# Shaping a nanobody against a flavin reductase family protein

The target is a flavin reductase family protein from Emcibacteraceae, or possibly one domain of it. The site lies mostly on β-strands, where hydrophobic and charged side chains sit close together.

Target sequence: MMEKALAGAMRRYASSVSVVSCRDRDGNCYAVTATAVSSVSFDPPSMLVCLNRKTALADVLVKVEEFAINFLNSNQVAVSNDCAGGRKAGERVEAENWNMEGDGTPTLKGAQAVILCRRTENHTYGSHEIFIGDVVDVEIEEKVDPLIYLNGQYGTFSPFPAAE

Starting nanobody: QVKLEESGGGLVQAGGSLRLSCAASERSLRRYSFAWFRQAPGAEREFVAVIKYIANKTYYADSVKGRFTISRDNAKVTVYLQMNNLKREDTAVYFCAVLKPGYTTFGEESFAYWGQGTQVTVSS

This is the structural model for those sequences.
């Protein structure tokens, strides 16, 4: 079947693990693990995320404008699992792992990068909603140590040894 | 029209403390990053400190690290610079400014909406 073939192909596609986060107008925070994340353009600087329409975050993000894409550090597997369904949606964003004070978008402590976006477009396709946002701000961790997902497994990046 | 108004400058003895304020005229600026720069007589304007909108992260010039603290009150859309253990070398006009969206470096070119400045004079 085509679904099994596509799933097999995607298990060979290495992805950096992200968590998308936002806050609704009532102040409730949402977070969802995602690997369907891409840059779109640098003119303007812009990002794309694809989220299942059944997630609470997708429902919120069609209504609010601000969201963050948090690239996970290799030691943040627990955050990834929690935000992929391992923790109840209302409990995912909490003060131990998240900067969530005030009325701004929650952002992940210790993330490899945080990209703050303003949604400019969204489009329904099949079971998913595609969101495009202009980049408003970026924070980057100095050490590059991303959480990778490949073939149903978490891992790290190990570059080839440099020629000496 | 966006306006930034600095206040709190003055004359202080070396070793003393001073607290600067920067009030933004527009509430929309609470979602922006703010910085302090300073300019001594005859010198170029130099970076002092920034407070980012993301997580209120702060960055400092090496010359002020450990002595100065930048903070913000988003309800008042006001940014502060607490300056402790002041030295004669800290004498300058202090300016606040807003980081342009999408900029990641803290050079003067990355900032807009500069205030008029407030004078800080450190006597020996």

Residues are numbered sequentially along each chain, not by an antibody scheme. All structures and outcomes here come from computation, and none has been measured in the laboratory.

At the start, the nanobody's CDR2 loop sets I54 against target T107, V114, L116 and the stretch from D137 to E139, while its K52 pairs with target D137 and E139. In CDR1, R30 and R31 form salt bridges with target D103 and E66, respectively. In CDR3, G102 shares a backbone hydrogen bond with target V136. Each step modifies the best design so far, called the incumbent, and is compared with it.

## CDR2 and the target strands

Step 1 makes the change K52→F, and predicted affinity decreases sharply. The lysine forms salt bridges with target D137 and E139 and a hydrogen bond to the backbone of V138. A phenyl ring can do none of this, which probably explains why the variant cannot be placed reliably on the target. K52 stays.

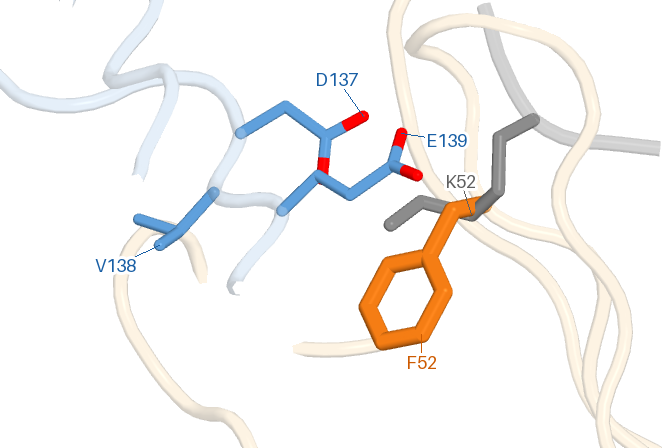
K52→F beside target D137, V138 and E139, with the old side chain in gray, the new one in orange and target residues in blue. Here and below, any dashes link polar atoms that lie close in one sampled model; the text goes by what most predictions agree on, which may be fewer bonds.

Step 2, Y53→L, ranks better. The tyrosine lies against target E66 and L116 and hydrogen-bonds to E66. Leucine gives up E66 and rests on L116 and D137, while the backbones of binder residues 53 and 54 gain hydrogen bonds to D137. The smaller side chain may let the loop settle closer to the strand. This variant becomes the incumbent.

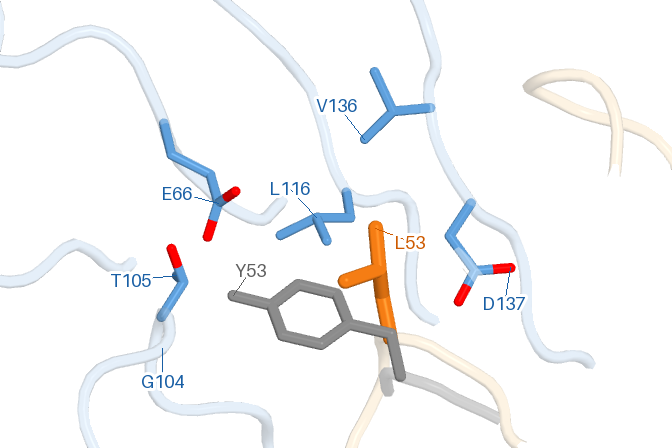
Y53→L among target E66, L116, V136 and D137.

## The flanking loops, CDR1 and CDR3

Step 3 combines R31→W with S110→D, for a predicted gain. Position 31 trades its salt bridge with target E66 for broad packing across E65, E66, R118 and V136. Binder K52 also gains packing against target D137, although binder R30 loses its bridge to D103. Residue 110 has no lasting contact in either form, so the broad indole ring is the likelier cause, but it is not tested alone. Both changes are kept.

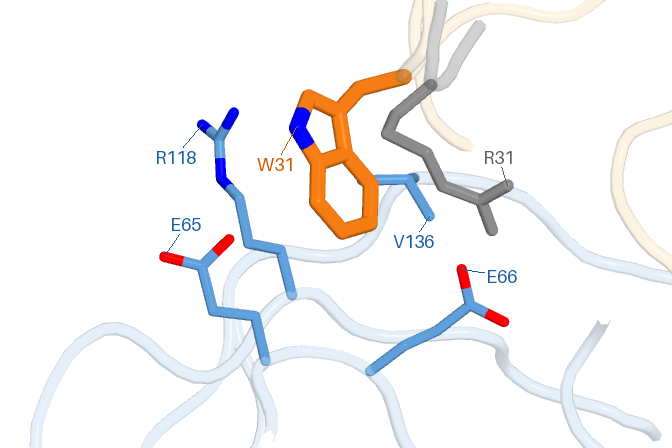
R31→W with target E65, E66, R118 and V136, the old binder superimposed on the new pose.

In step 4, S28→T, F34→M, Y103→R and T104→I are together predicted to be helpful. Binder positions 28, 34 and 103 make no persistent contact before or after. At 104, threonine touches target V138, whereas isoleucine reaches I140 as well. This wider hydrophobic contact is a plausible cause, though the other changes could act through loop shape or charge. All four enter the incumbent.

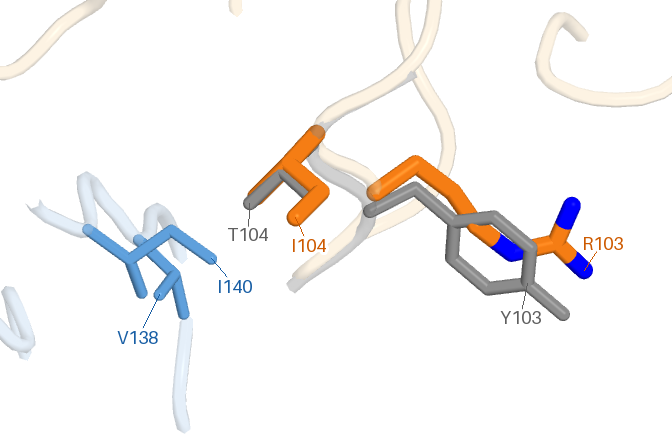
T104→I and Y103→R, shown with target V138 and I140.

## Around target L116 and the adjoining loop

Step 5 introduces W31→L, L53→E, P101→E and G102→I, and the predicted loss is large. No dependable complex emerges, so new contacts cannot be read. The changes remove the tryptophan's packing surface and put an acid where binder L53 meets target L116, V136 and the already acidic D137. Either could be costly, as could altering P101 and G102, which only graze the target but may shape CDR3. The set is discarded.

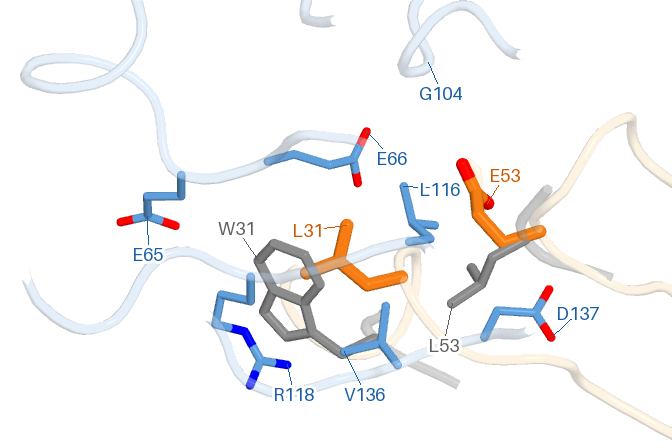
W31→L and L53→E with target E65, E66, L116, R118, V136 and D137.

With L53→W alone, step 6 ranks far worse. Tryptophan retains the contacts with target L116 and D137 and adds a hydrogen bond to E66. It loses target V136, which binder Y32 now touches, and binder K52 stops packing against D137. As in step 2, a compact side chain seems to suit this position better than a large ring that bonds to E66. L53 is retained.

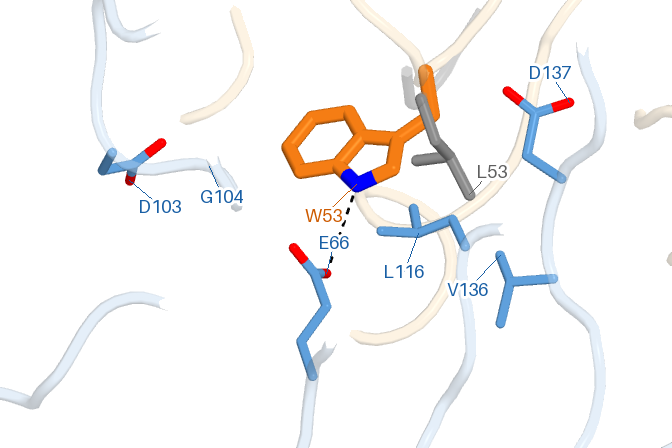
L53→W among target E66, L116, V136 and D137.

Step 7, A55→V, is expected to hurt. Valine keeps alanine's contact with target N99 and adds G104, but binder L53 comes off target L116, and binder K57 exchanges its salt bridge with E139 for simple packing. A new bridge from binder R30 to target E66 does not make up the difference. The added bulk may nudge CDR2 out of place, and A55 stays.

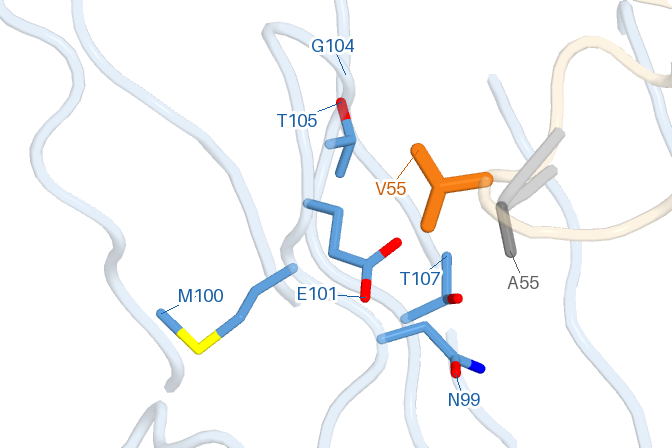
A55→V near target N99, G104 and T107.

## Along the strand from target V136 to I140

Step 8 brings W31→L, S33→N, I54→F and K57→S, and predicted affinity decreases greatly. The variant has no trustworthy placement. In the incumbent, W31 and I54 pack extensively, K57 pairs with target E139, and S33 only brushes D137. With so much disturbed at once, no single change can be blamed, and none is kept.

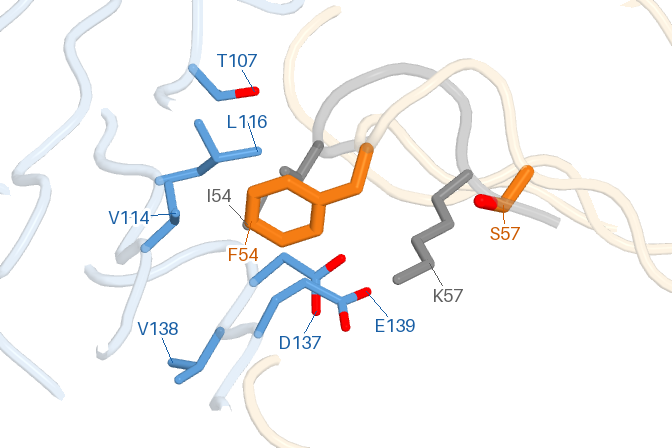
I54→F and K57→S with target T107, V114, L116 and D137 to E139.

In step 9, I54→L gives a large predicted loss. Leucine preserves most of isoleucine's contacts but misses target T107, and binder L53 loses L116, while binder S33 gains a hydrogen bond to D137. These modest shifts hardly explain the size of the effect. Because the two residues are isomers, the likely issue is shape, perhaps isoleucine's branch next to the backbone. The incumbent stands.

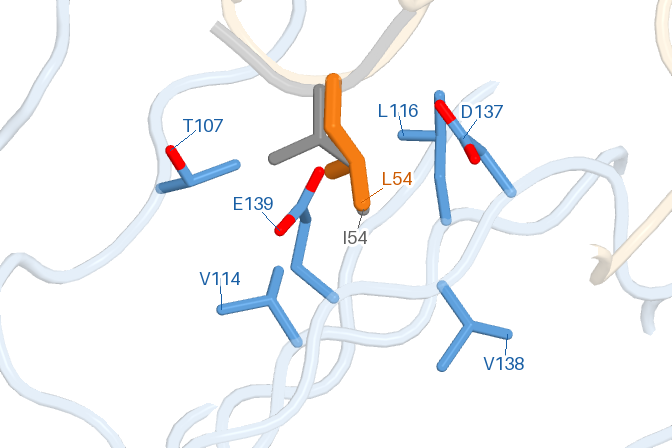
I54→L among target T107, V114, L116 and D137 to E139.

Step 10 pairs W31→E with K52→I and is predicted to be very harmful. No reliable pose is found. Isoleucine cannot replace the lysine's bonds to target D137, V138 and E139, echoing step 1, and glutamate would bring negative charge toward target E65 and E66. Both changes are dropped.

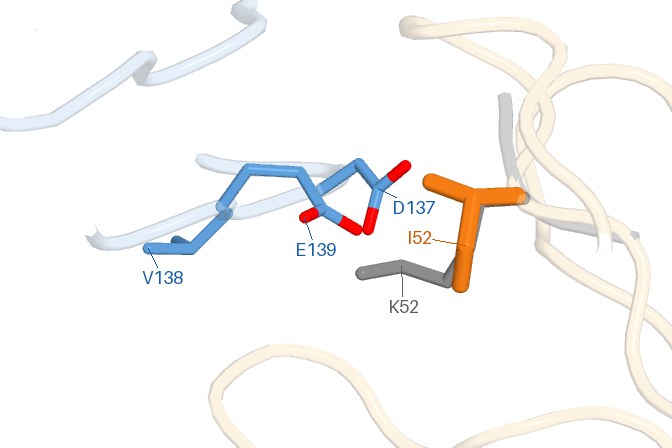
K52→I with target D137, V138 and E139, the variant superimposed on the earlier design's pose.

The single change of step 11, I54→W, ranks far worse. The isoleucine fits among target T107, V114, L116 and D137 to E139, whereas the tryptophan variant finds no convincing placement. The indole is probably too large for this space, and I54 remains.

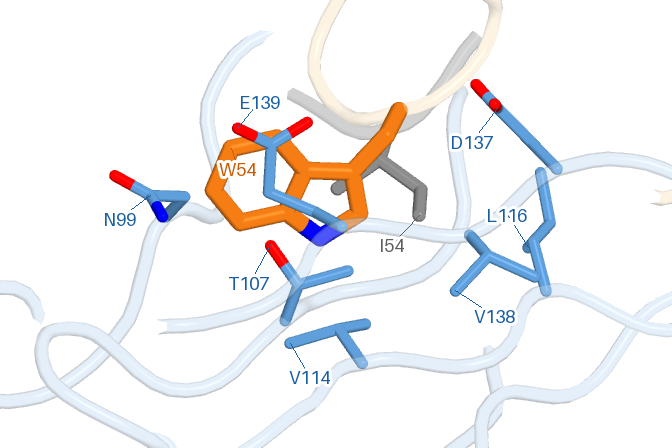
I54→W with target N99, T107, V114, L116 and D137 to E139.

Step 12, L53→P with P101→G, is expected to hurt badly. Proline at 53 still touches target L116 and D137 but loses V136 and the backbone hydrogen bond to D137, consistent with its lack of an amide hydrogen. Binder I104 loses target V138, while K52 gains packing against E139. Position 101 stays marginal, although glycine could loosen CDR3. Neither change is carried forward.

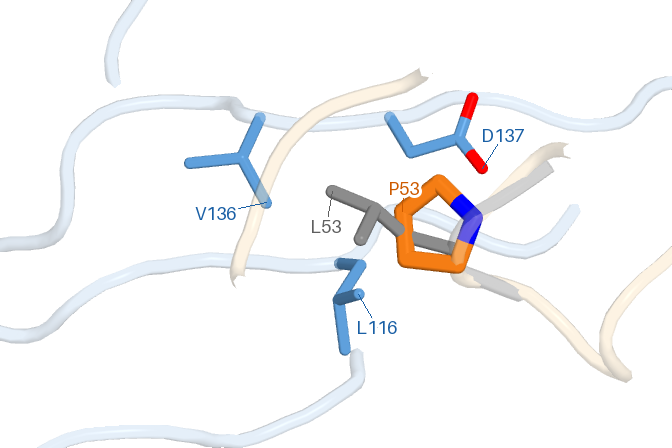
L53→P beside target L116, V136 and D137.

## The charged residues of the site

For step 13, W31→E and L53→R, predicted affinity decreases. Both new side chains find salt bridges, binder E31 with target R118 and binder R53 with target E66. However, the tryptophan's packing disappears, position 53 leaves target V136, and binder K52 no longer packs against D137. The ion pairs apparently do not repay the lost packing, so the incumbent is unchanged.

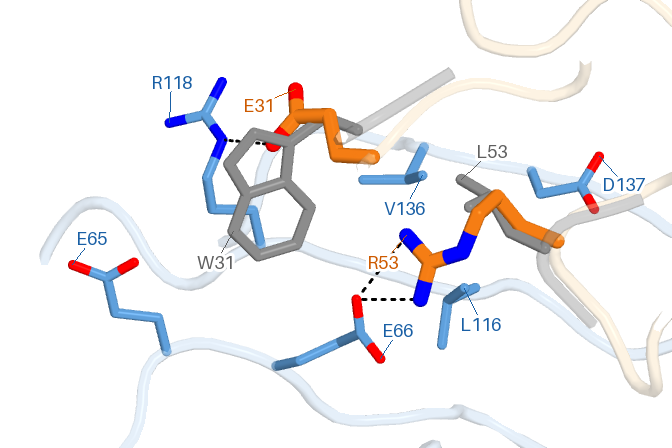
L53→R and W31→E with target E65, E66, L116, R118, V136 and D137.

Step 14 applies S33→I, K52→R, L53→F and Y59→S, and the result ranks worse. Arginine keeps the bonds to target D137 and V138 but not the bridge to E139, and serine loses the tyrosine's hydrogen bond and packing with that same glutamate. Binder F53 misses target V136, I33 makes only glancing contact, and I104 leaves V138 and I140, though R30 gains a bridge to E66. A looser hold on this strand may explain the result, but the individual effects cannot be separated. The variant is set aside.

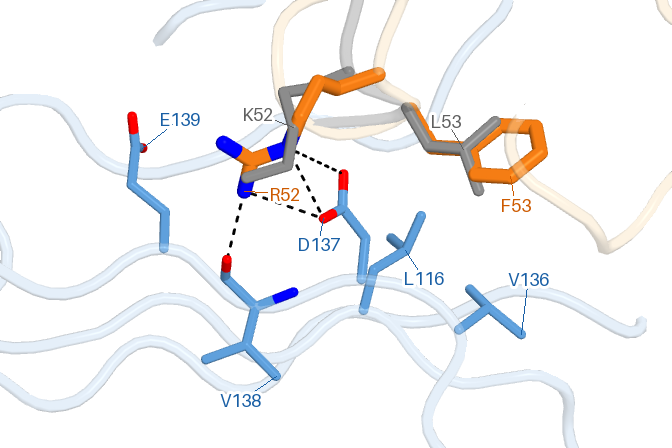
K52→R and L53→F with target L116 and V136 to E139.

Step 15 combines W31→Y, K52→D, A55→N and G102→L, with a large predicted loss. The nanobody moves to a different pose. Its D52 pairs with target R11, N55 bonds to the backbone of target N151, L102 lies against target L6, A7 and M10, and Y31 skims target K4. Reversing the charge that faces D137 and E139 could well disfavor the original site, although that change is not isolated. The incumbent is kept.

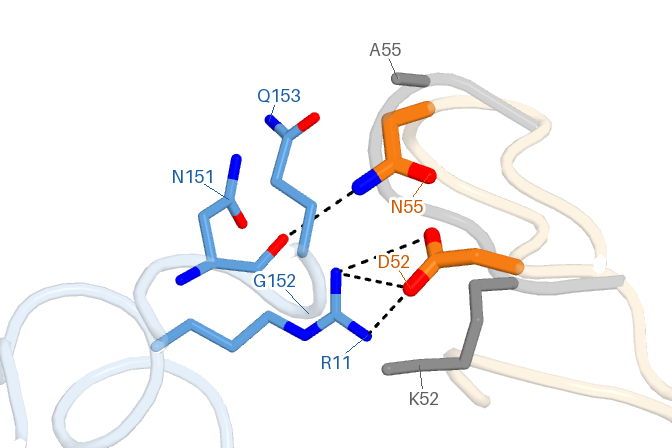
K52→D and A55→N with target R11, N151, G152 and Q153, the old binder superimposed on the new pose.

## The interface as a whole

The best design is the incumbent from step 4, which ranks far better than the start. It carries S28→T, R31→W, F34→M, Y53→L, Y103→R, T104→I and S110→D.

Final sequence: QVKLEESGGGLVQAGGSLRLSCAASERTLRWYSMAWFRQAPGAEREFVAVIKLIANKTYYADSVKGRFTISRDNAKVTVYLQMNNLKREDTAVYFCAVLKPGRITFGEEDFAYWGQGTQVTVSS

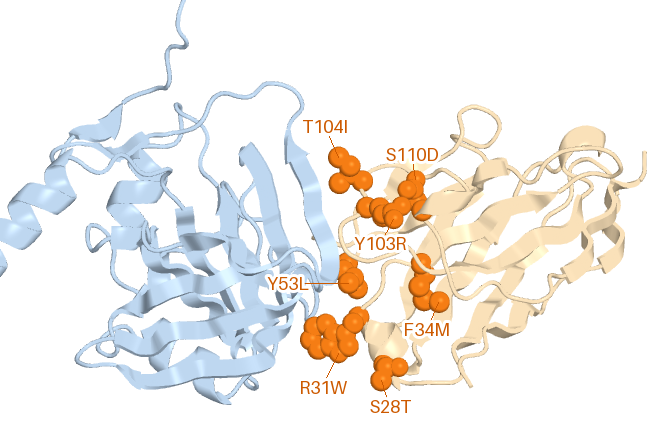
The whole final complex, with the target in pale blue, the binder in pale orange and side chains that differ from the start as orange spheres.

The predictions favor a binder whose CDR2 fits closely against the target strand from V136 to I140. Lysine at binder position 52 answers the acids D137 and E139, supported at E139 by binder K57 and Y59. Leucine at 53 and isoleucine at 54 cover the hydrophobic surface around target L116 while their backbones bond to D137, and a small alanine suits 55. On the flanks, the favored design has a broad aromatic at 31, over target E65, E66, R118 and V136, and an aliphatic residue at 104, against V138 and I140, though each arrives alongside other changes.

The predictions disfavor removing the positive charge at 52, placing a large ring at 53, reshaping or enlarging 54, and adding bulk at 55. Combinations that put proline or a charge at 53, or that replace W31, also rank worse. At this site, an added hydrogen bond or salt bridge is not expected to help if it comes at the cost of close packing.